The target is a DUF600 family protein from Listeria.

Target sequence: MFDLKEFHEKQNNIIRELIQLAIDMFPEKNMADKIYVYGNMEESYFYNVLFEYQGRVFQKEDLFNQLGISKDIVSERVTNSLSEGNDNLIALKQEYLITNQQPPESIKLVYNSQTGQMSMYINYDKVTTMEYSKRADFLKWKQELNEEISKS

Starting nanobody, numbered sequentially rather than by an antibody scheme: QVQLVESGGGLVQPGGSLRLSCAASGFTFYIETNNYMGWFRQAPGQGLEAVAAINYDGVNTYYADSVKGRFTISRDNSKNTLYLQMNSLRAEDTAVYYCAALVLPLKYDDGPKEYWGQGTLVTVSS

The predicted pose of the binder on its target:
Amino acid sequence: MFDLKEFHEKQNNIIRELIQLAIDMFPEKNMADKIYVYGNMEESYFYNVLFEYQGRVFQKEDLFNQLGISKDIVSERVTNSLSEGNDNLIALKQEYLITNQQPPESIKLVYNSQTGQMSMYINYDKVTTMEYSKRADFLKWKQELNEEISKS
Amino acid sequence: QVQLVESGGGLVQPGGSLRLSCAASGFTFYIETNNYMGWFRQAPGQGLEAVAAINYDGVNTYYADSVKGRFTISRDNSKNTLYLQMNSLRAEDTAVYYCAALVLPLKYDDGPKEYWGQGTLVTVSS
Repeated sequence: MFDLKEFHEKQNNIIRELIQLAIDMFPEKNMADKIYVYGNMEESYFYNVLFEYQGRVFQKEDLFNQLGISKDIVSERVTNSLSEGNDNLIALKQEYLITNQQPPESIKLVYNSQTGQMSMYINYDKVTTMEYSKRADFLKWKQELNEEISKS
Repeated sequence: QVQLVESGGGLVQPGGSLRLSCAASGFTFYIETNNYMGWFRQAPGQGLEAVAAINYDGVNTYYADSVKGRFTISRDNSKNTLYLQMNSLRAEDTAVYYCAALVLPLKYDDGPKEYWGQGTLVTVSS
């Protein structure tokens, strides 16, 4: 029997962890105004994050450099969070499969550090090809986010 | 706050059709991703039965075996409205029908939220 309430609880726990893993990349406290989580589950798993800081969206390495945070301090944190992020994407896909649901091909999470608000966007269509990688799709999202910020 | 208001219930003969609507409102309810809405029913003297459910994108649906092929769940996210098309109605479909929503929380520290309507009566009598 499909238990919708149990599915939602497990999904919520995974989504919270995906966001927390991005927060855990910072050595002391989350410095980002917003966190953007990209998860792609097309045949293999690709977890990555973007940070909005002072009106611009950065890849994690670029934000840490902007903040003067040493790569040596964050390197292990980033590696661990990316690994655990992939594990959480595996768990998420399994929750869809064991409940006889069509799993997403990719998800995008938006977390506002100031308000605690979060949202999730799901895509059920493959976007990657031999010529268009998961990383390319992730970086396209960064570009789109910066364009949207420029219009407001 | 989220509110769910059902409409479209009434008296219908066996073999007839009804379309139930559930209007959803509230600032937090329109989260574009990954909520489920559904219809539950309770016949006199019976427990609550899940009838049908649909996720935000309409990709994933559920139907109770007793209604498969006769009922169709759909949603129009631009109007924040859930529908249940009930065809080939039978006496055993007589119940109060409730609209429900399971929604991801707006806030990181909140748990999943569950909202219910007041119900609309469907009576199928010969």

The structures and binding effects described here are plausible, but all are computed rather than measured.

The first mutant combines Asn34→Asp, Tyr108→Leu and Pro112→Thr. In CDR1, Asn34 hydrogen-bonds to target Gln11 and Tyr96. In CDR3, Tyr108 lies against target Arg16, Ile19, Tyr111 and Met118 and bonds to Gln20, while Pro112 rests on target Glu9 and Asn12. The modelled interaction is essentially unchanged, so the starting design remains the reference, the best design so far. Those hydrogen bonds disappear, but Leu108 keeps much of the packing, and Thr112 and the binder's Leu104 pick up target His8, which may compensate.

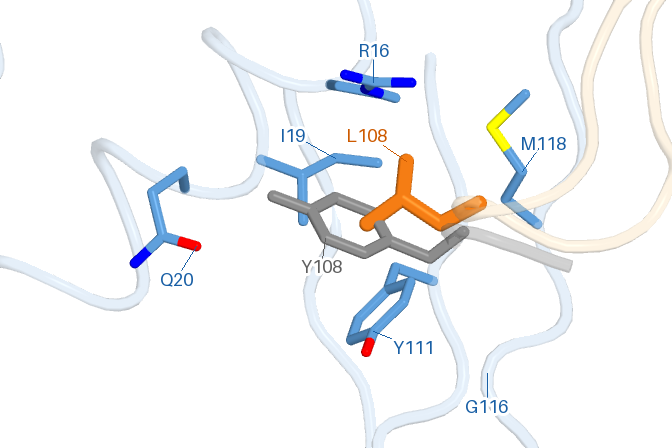
Tyr108→Leu near target Arg16, Ile19 and Tyr111, with the old side chain gray, the new one orange and target residues blue. In every panel, a dashed line is a polar contact in that particular model; the text counts only contacts that most of the models share.

Next come Asn60→Ser, Pro112→Ser and Glu114→Trp. Asn60, in CDR2, bonds to the backbone of target Gln102, Pro112 sits against a target helix, and Glu114 forms a salt bridge with target Lys5. This mutant is expected to be a weaker binder. It has no reliable pose, and no single substitution can be blamed.

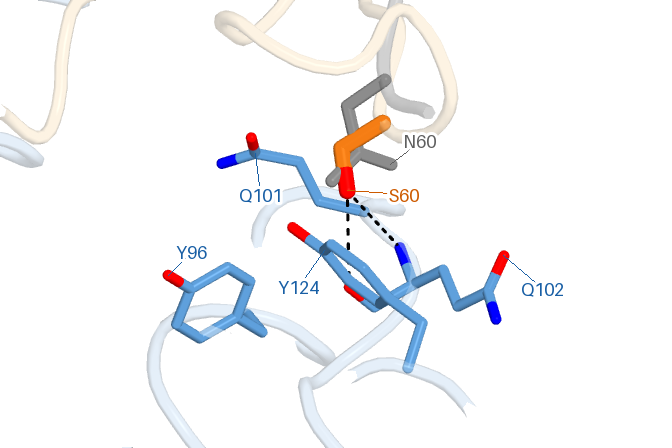
Asn60→Ser beside target Gln101, Gln102 and Tyr124.

Glu32→Met, Thr33→Trp and Lys107→Thr alter lighter contacts: Glu32 leans on target Tyr121, Thr33 grazes the same strand, and Lys107 brushes target Thr115, Gly116 and Met118. The modelled interaction gets weaker. The nanobody's placement is too uncertain for contacts to explain why.

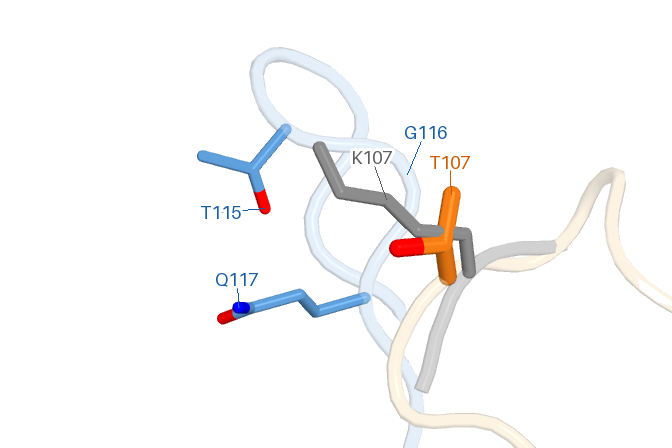
Lys107→Thr near target Thr115, Gly116 and Gln117.

Lys107→Tyr changes that loosely engaged CDR3 lysine alone. The modelled interaction gets stronger, and this mutant becomes the reference. Tyr107 settles against target Gly116 and Gln117, and its neighbour Leu106 also reaches Gln117. A flat ring probably covers the surface around a glycine better than a flexible, charged chain does.

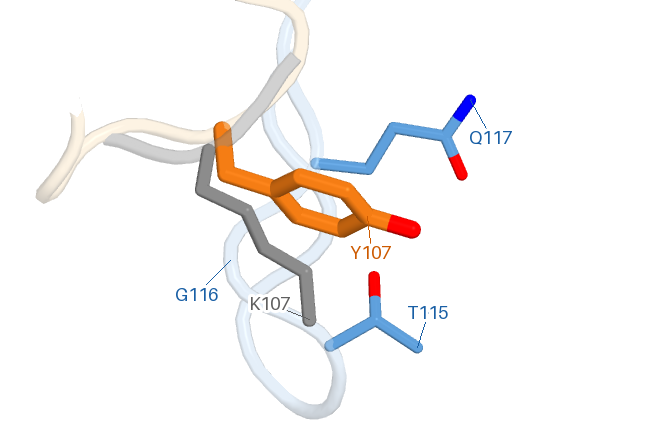
Lys107→Tyr with target Thr115, Gly116 and Gln117.

In CDR2, Asn55→Lys replaces a side chain that hydrogen-bonds to target Tyr124. The expected result is a much weaker binder, with no dependable pose. Lysine may be too long to recreate the bond, and it brings a charge that needs accommodating.

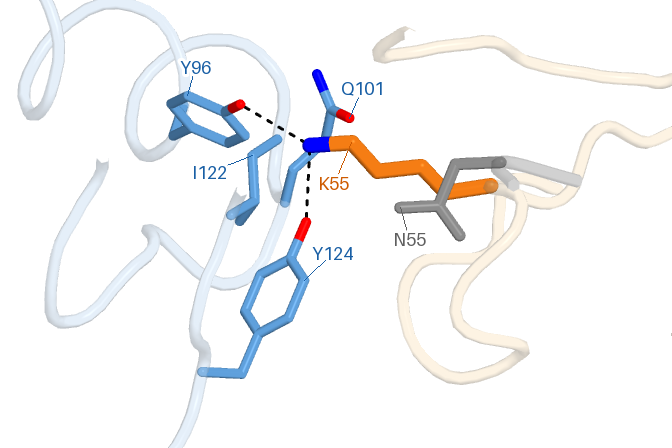
Asn55→Lys near target Tyr96, Ile122 and Tyr124.

Tyr36→Arg swaps out a CDR1 ring that nestles against target Leu4, Phe7 and His8 and bonds to Gln101. The modelled interaction gets far weaker, and no convincing arrangement emerges. Arginine can donate hydrogen bonds, but its charge probably suits this largely hydrophobic helix face poorly.

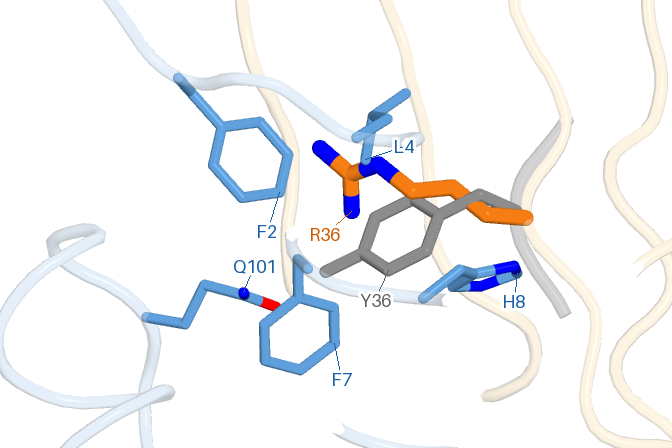
Tyr36→Arg laid onto the earlier design's pose, among target Leu4, Phe7, His8 and Gln101.

Tyr62→Leu changes a CDR2 residue that touches target Phe2. This mutant is expected to be a much stronger binder and takes over as the reference. Leu62 keeps Phe2 and adds target Gln101. Elsewhere, binder Tyr36 packs against Gln101, binder Ala50 meets Phe2, and the backbone of binder Val103 bonds to target His8. The smaller hydrophobic side chain seems to let the surfaces sit closer together.

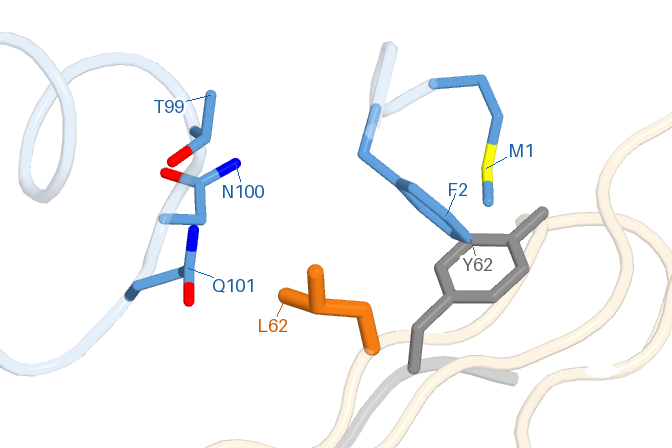
Tyr62→Leu beside target Phe2 and Gln101.

Thr61→Ile, Leu106→Glu and Asp109→Asn arrive together. Thr61 has no lasting target contact, Leu106 touches target Gln117 and pairs backbone to backbone with Met118, and Asp109 skims target Arg16. The modelled interaction strengthens, so all three join the reference. Glu106 keeps the backbone bond but loses the packing, while the other two positions engage no more than before. The contacts do not explain the gain, and no one substitution can claim it.

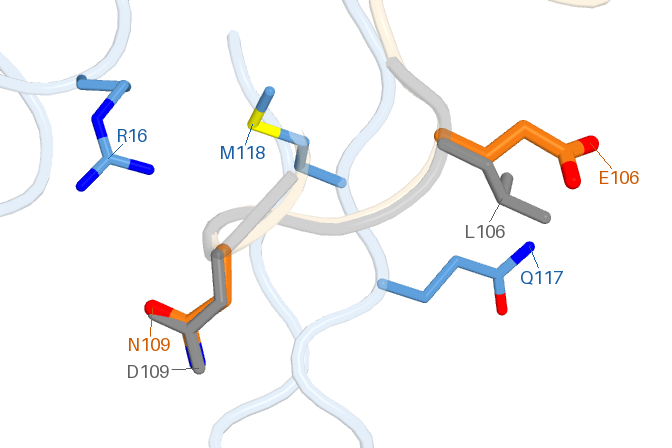
Leu106→Glu and Asp109→Asn with target Arg16, Gln117 and Met118.

Asn60→His puts a ring where a small amide fits against target Gln101 and Gln102 and bonds to the latter's backbone. A far weaker binder is predicted. His60 touches both glutamines and target Tyr124, but the backbone bond is gone, as is the bond from binder Asn55 to Tyr124. Extra packing apparently cannot pay for those losses.

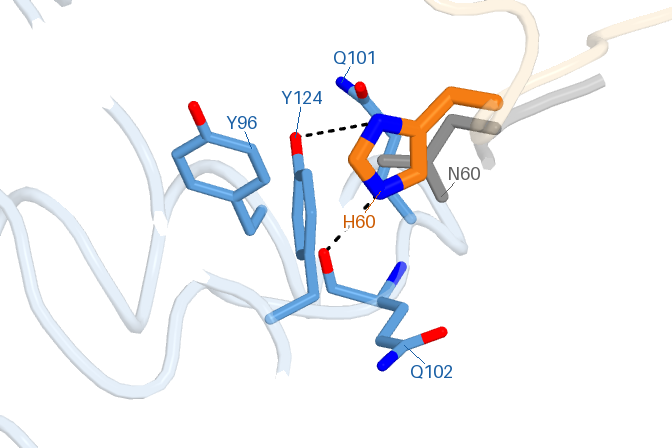
Asn60→His among target Gln101, Gln102 and Tyr124.

With Asn60→Tyr, a larger ring replaces the same partner of target Gln102. The modelled interaction again gets much weaker, this time without a trustworthy pose. Together with histidine, this suggests that bulk is hard to fit beside these target loops.

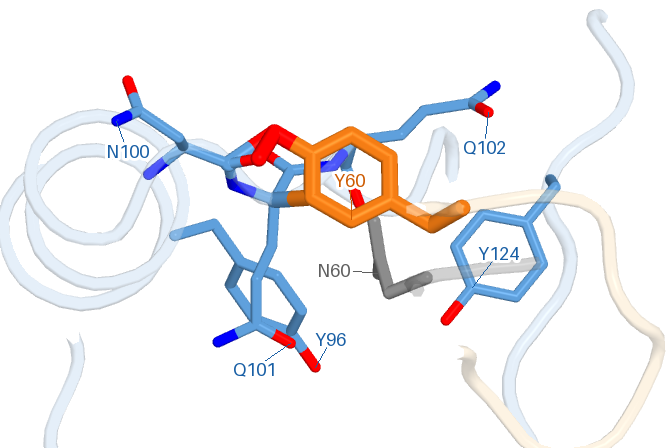
Asn60→Tyr near target Gln101, Gln102 and Tyr124.

Glu32→Phe alters a CDR1 residue that has no persistent target contact in the current reference. Predicted binding stays about level, and the substitution is not kept. Phe32 only grazes target Met120, while binder Pro105 loses contact with target Met118. The position is probably too peripheral for a ring to help.

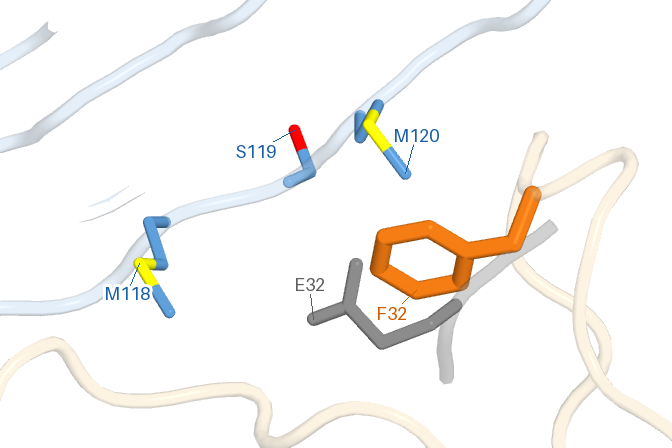
Glu32→Phe near target Met118, Ser119 and Met120.

Leu104→Phe enlarges a CDR3 side chain seated among His8, Gln11, Asn12 and Ile15 on the target helix. The modelled interaction weakens sharply. Phe104 retains only His8, and the pose shifts: binder Tyr108 finds new contacts, but binder Asn55 and Leu62 lose target Tyr124 and Gln101, respectively. The ring likely does not fit, displacing the nanobody enough to disturb CDR2.

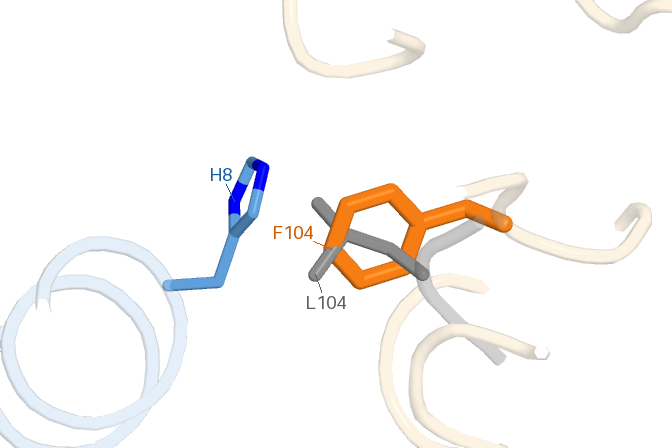
Leu104→Phe beside target His8, with the old binder laid onto the new pose.

Asn60→Ser, now on its own, shortens the side chain that reaches the backbone of target Gln102. The mutant is expected to bind more weakly, though the drop is smaller than with either ring. Ser60 touches and bonds to target Gln101 but lets go of Gln102. Asparagine appears to offer the reach that serine lacks without the bulk of an aromatic.

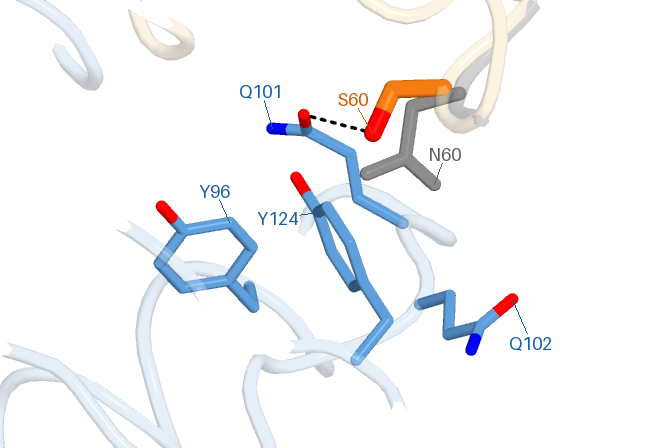
Asn60→Ser with target Tyr96, Gln101 and Gln102.

Leu62→Tyr restores the original residue where leucine contacts target Phe2 and Gln101. The modelled interaction gets weaker, so leucine stays. Tyrosine again touches only Phe2, supporting the idea that the compact side chain fits better.

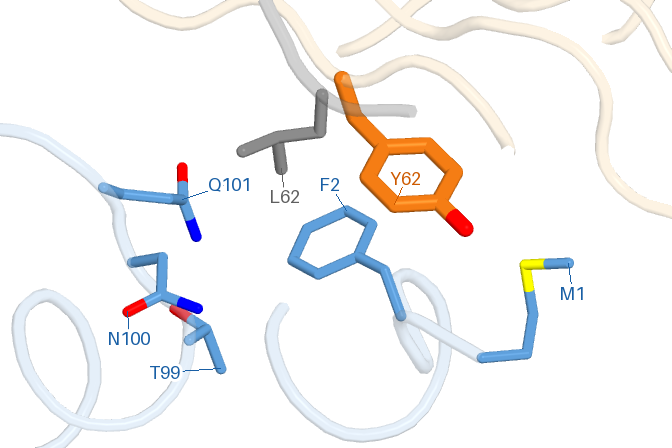
Leu62→Tyr beside target Phe2 and Gln101.

Tyr108→Asp puts a short acid in place of the ring that spans target Arg16, Ile19, Tyr111 and Met118 and bonds to Gln20. This is expected to be a far weaker binder. Asp108 makes only glancing contact with target Gly116. Binder Tyr107 moves onto Arg16 and Ile19, and binder Glu106 loses its backbone pairing with Met118. Since leucine was tolerated here in a combined mutant, hydrophobic bulk probably matters more than the hydroxyl.

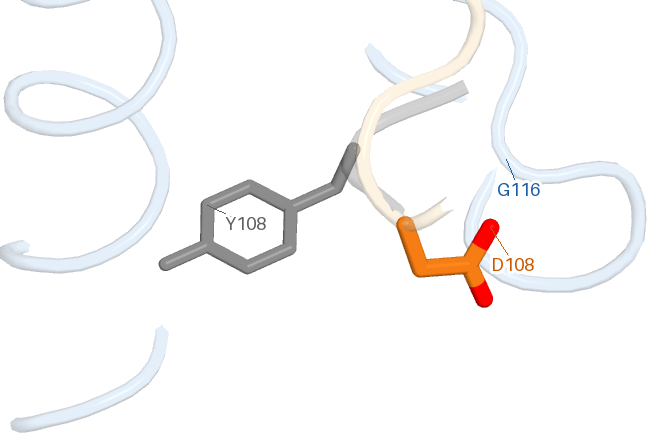
Tyr108→Asp near target Gly116, with the old binder laid onto the new pose.

Leu104→Gln brings a polar side chain to leucine's seat among target His8, Gln11, Asn12 and Ile15. The modelled interaction holds roughly steady, and the reference is unchanged. Gln104 keeps most of the packing and hydrogen-bonds to His8, Gln11 and Asn12. Those bonds may just repay the cost of removing water from the amide. Set beside phenylalanine, this suggests that size and shape count for more than polarity here.

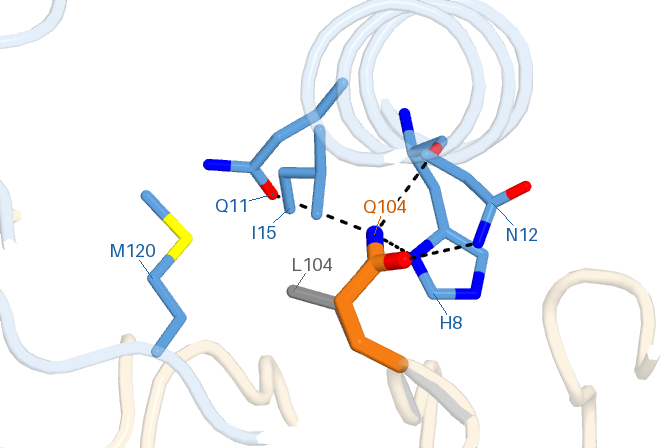
Leu104→Gln among target His8, Gln11, Asn12 and Ile15.

Glu114→Trp replaces the CDR3 acid that pairs with target Lys5. A weaker binder is expected. Trp114 lies against target Leu4 and Lys5, but that contact seems to be worth less than the lost salt bridge.

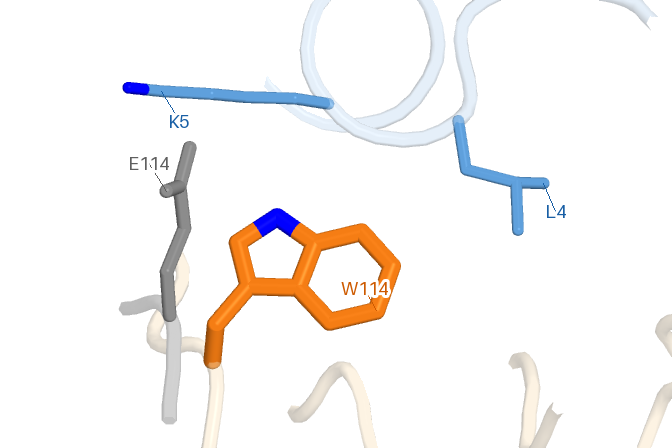
Glu114→Trp beside target Leu4 and Lys5.

The best design overall carries Thr61→Ile, Tyr62→Leu, Leu106→Glu, Lys107→Tyr and Asp109→Asn. Its interface is confidently modelled, and it is expected to be a much stronger binder than the starting nanobody.

Final sequence: QVQLVESGGGLVQPGGSLRLSCAASGFTFYIETNNYMGWFRQAPGQGLEAVAAINYDGVNILYADSVKGRFTISRDNSKNTLYLQMNSLRAEDTAVYYCAALVLPEYYNDGPKEYWGQGTLVTVSS

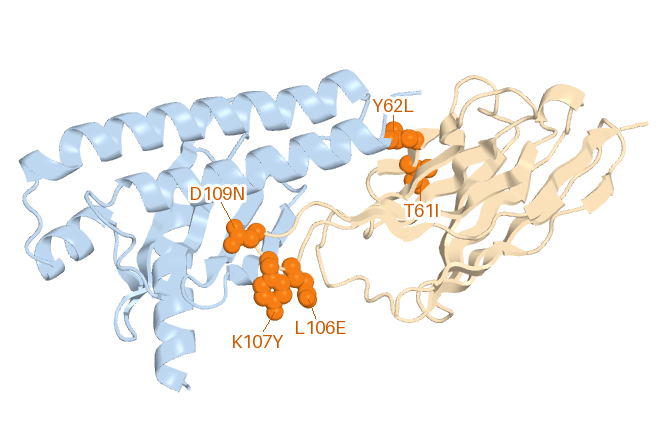
The whole final complex, with the target pale blue, the binder pale orange and side chains that differ from the start as orange spheres.

Against this target, the predictions favor a CDR3 that grips both the helix and the nearby strand. That means a medium-sized side chain, leucine or glutamine, at binder position 104, backbone pairing from 106 to target Met118, tyrosine at 107 over target Gly116 and Gln117, and hydrophobic bulk at 108. An acid at 114 complements target Lys5. In the other loops, they favor Tyr36 against target Leu4 and Phe7, a compact Leu62 between target Phe2 and Gln101, and asparagines at 55 and 60 to bond with target Tyr124 and the Gln102 backbone.

They disfavor rings at binder positions 60 and 104, tyrosine at 62, serine at 60 and tryptophan at 114, along with the charged residues tried at 36, 55 and 108. Additional contact tends to help in these models when it leaves the existing hydrogen bonds, salt bridge and close fit intact.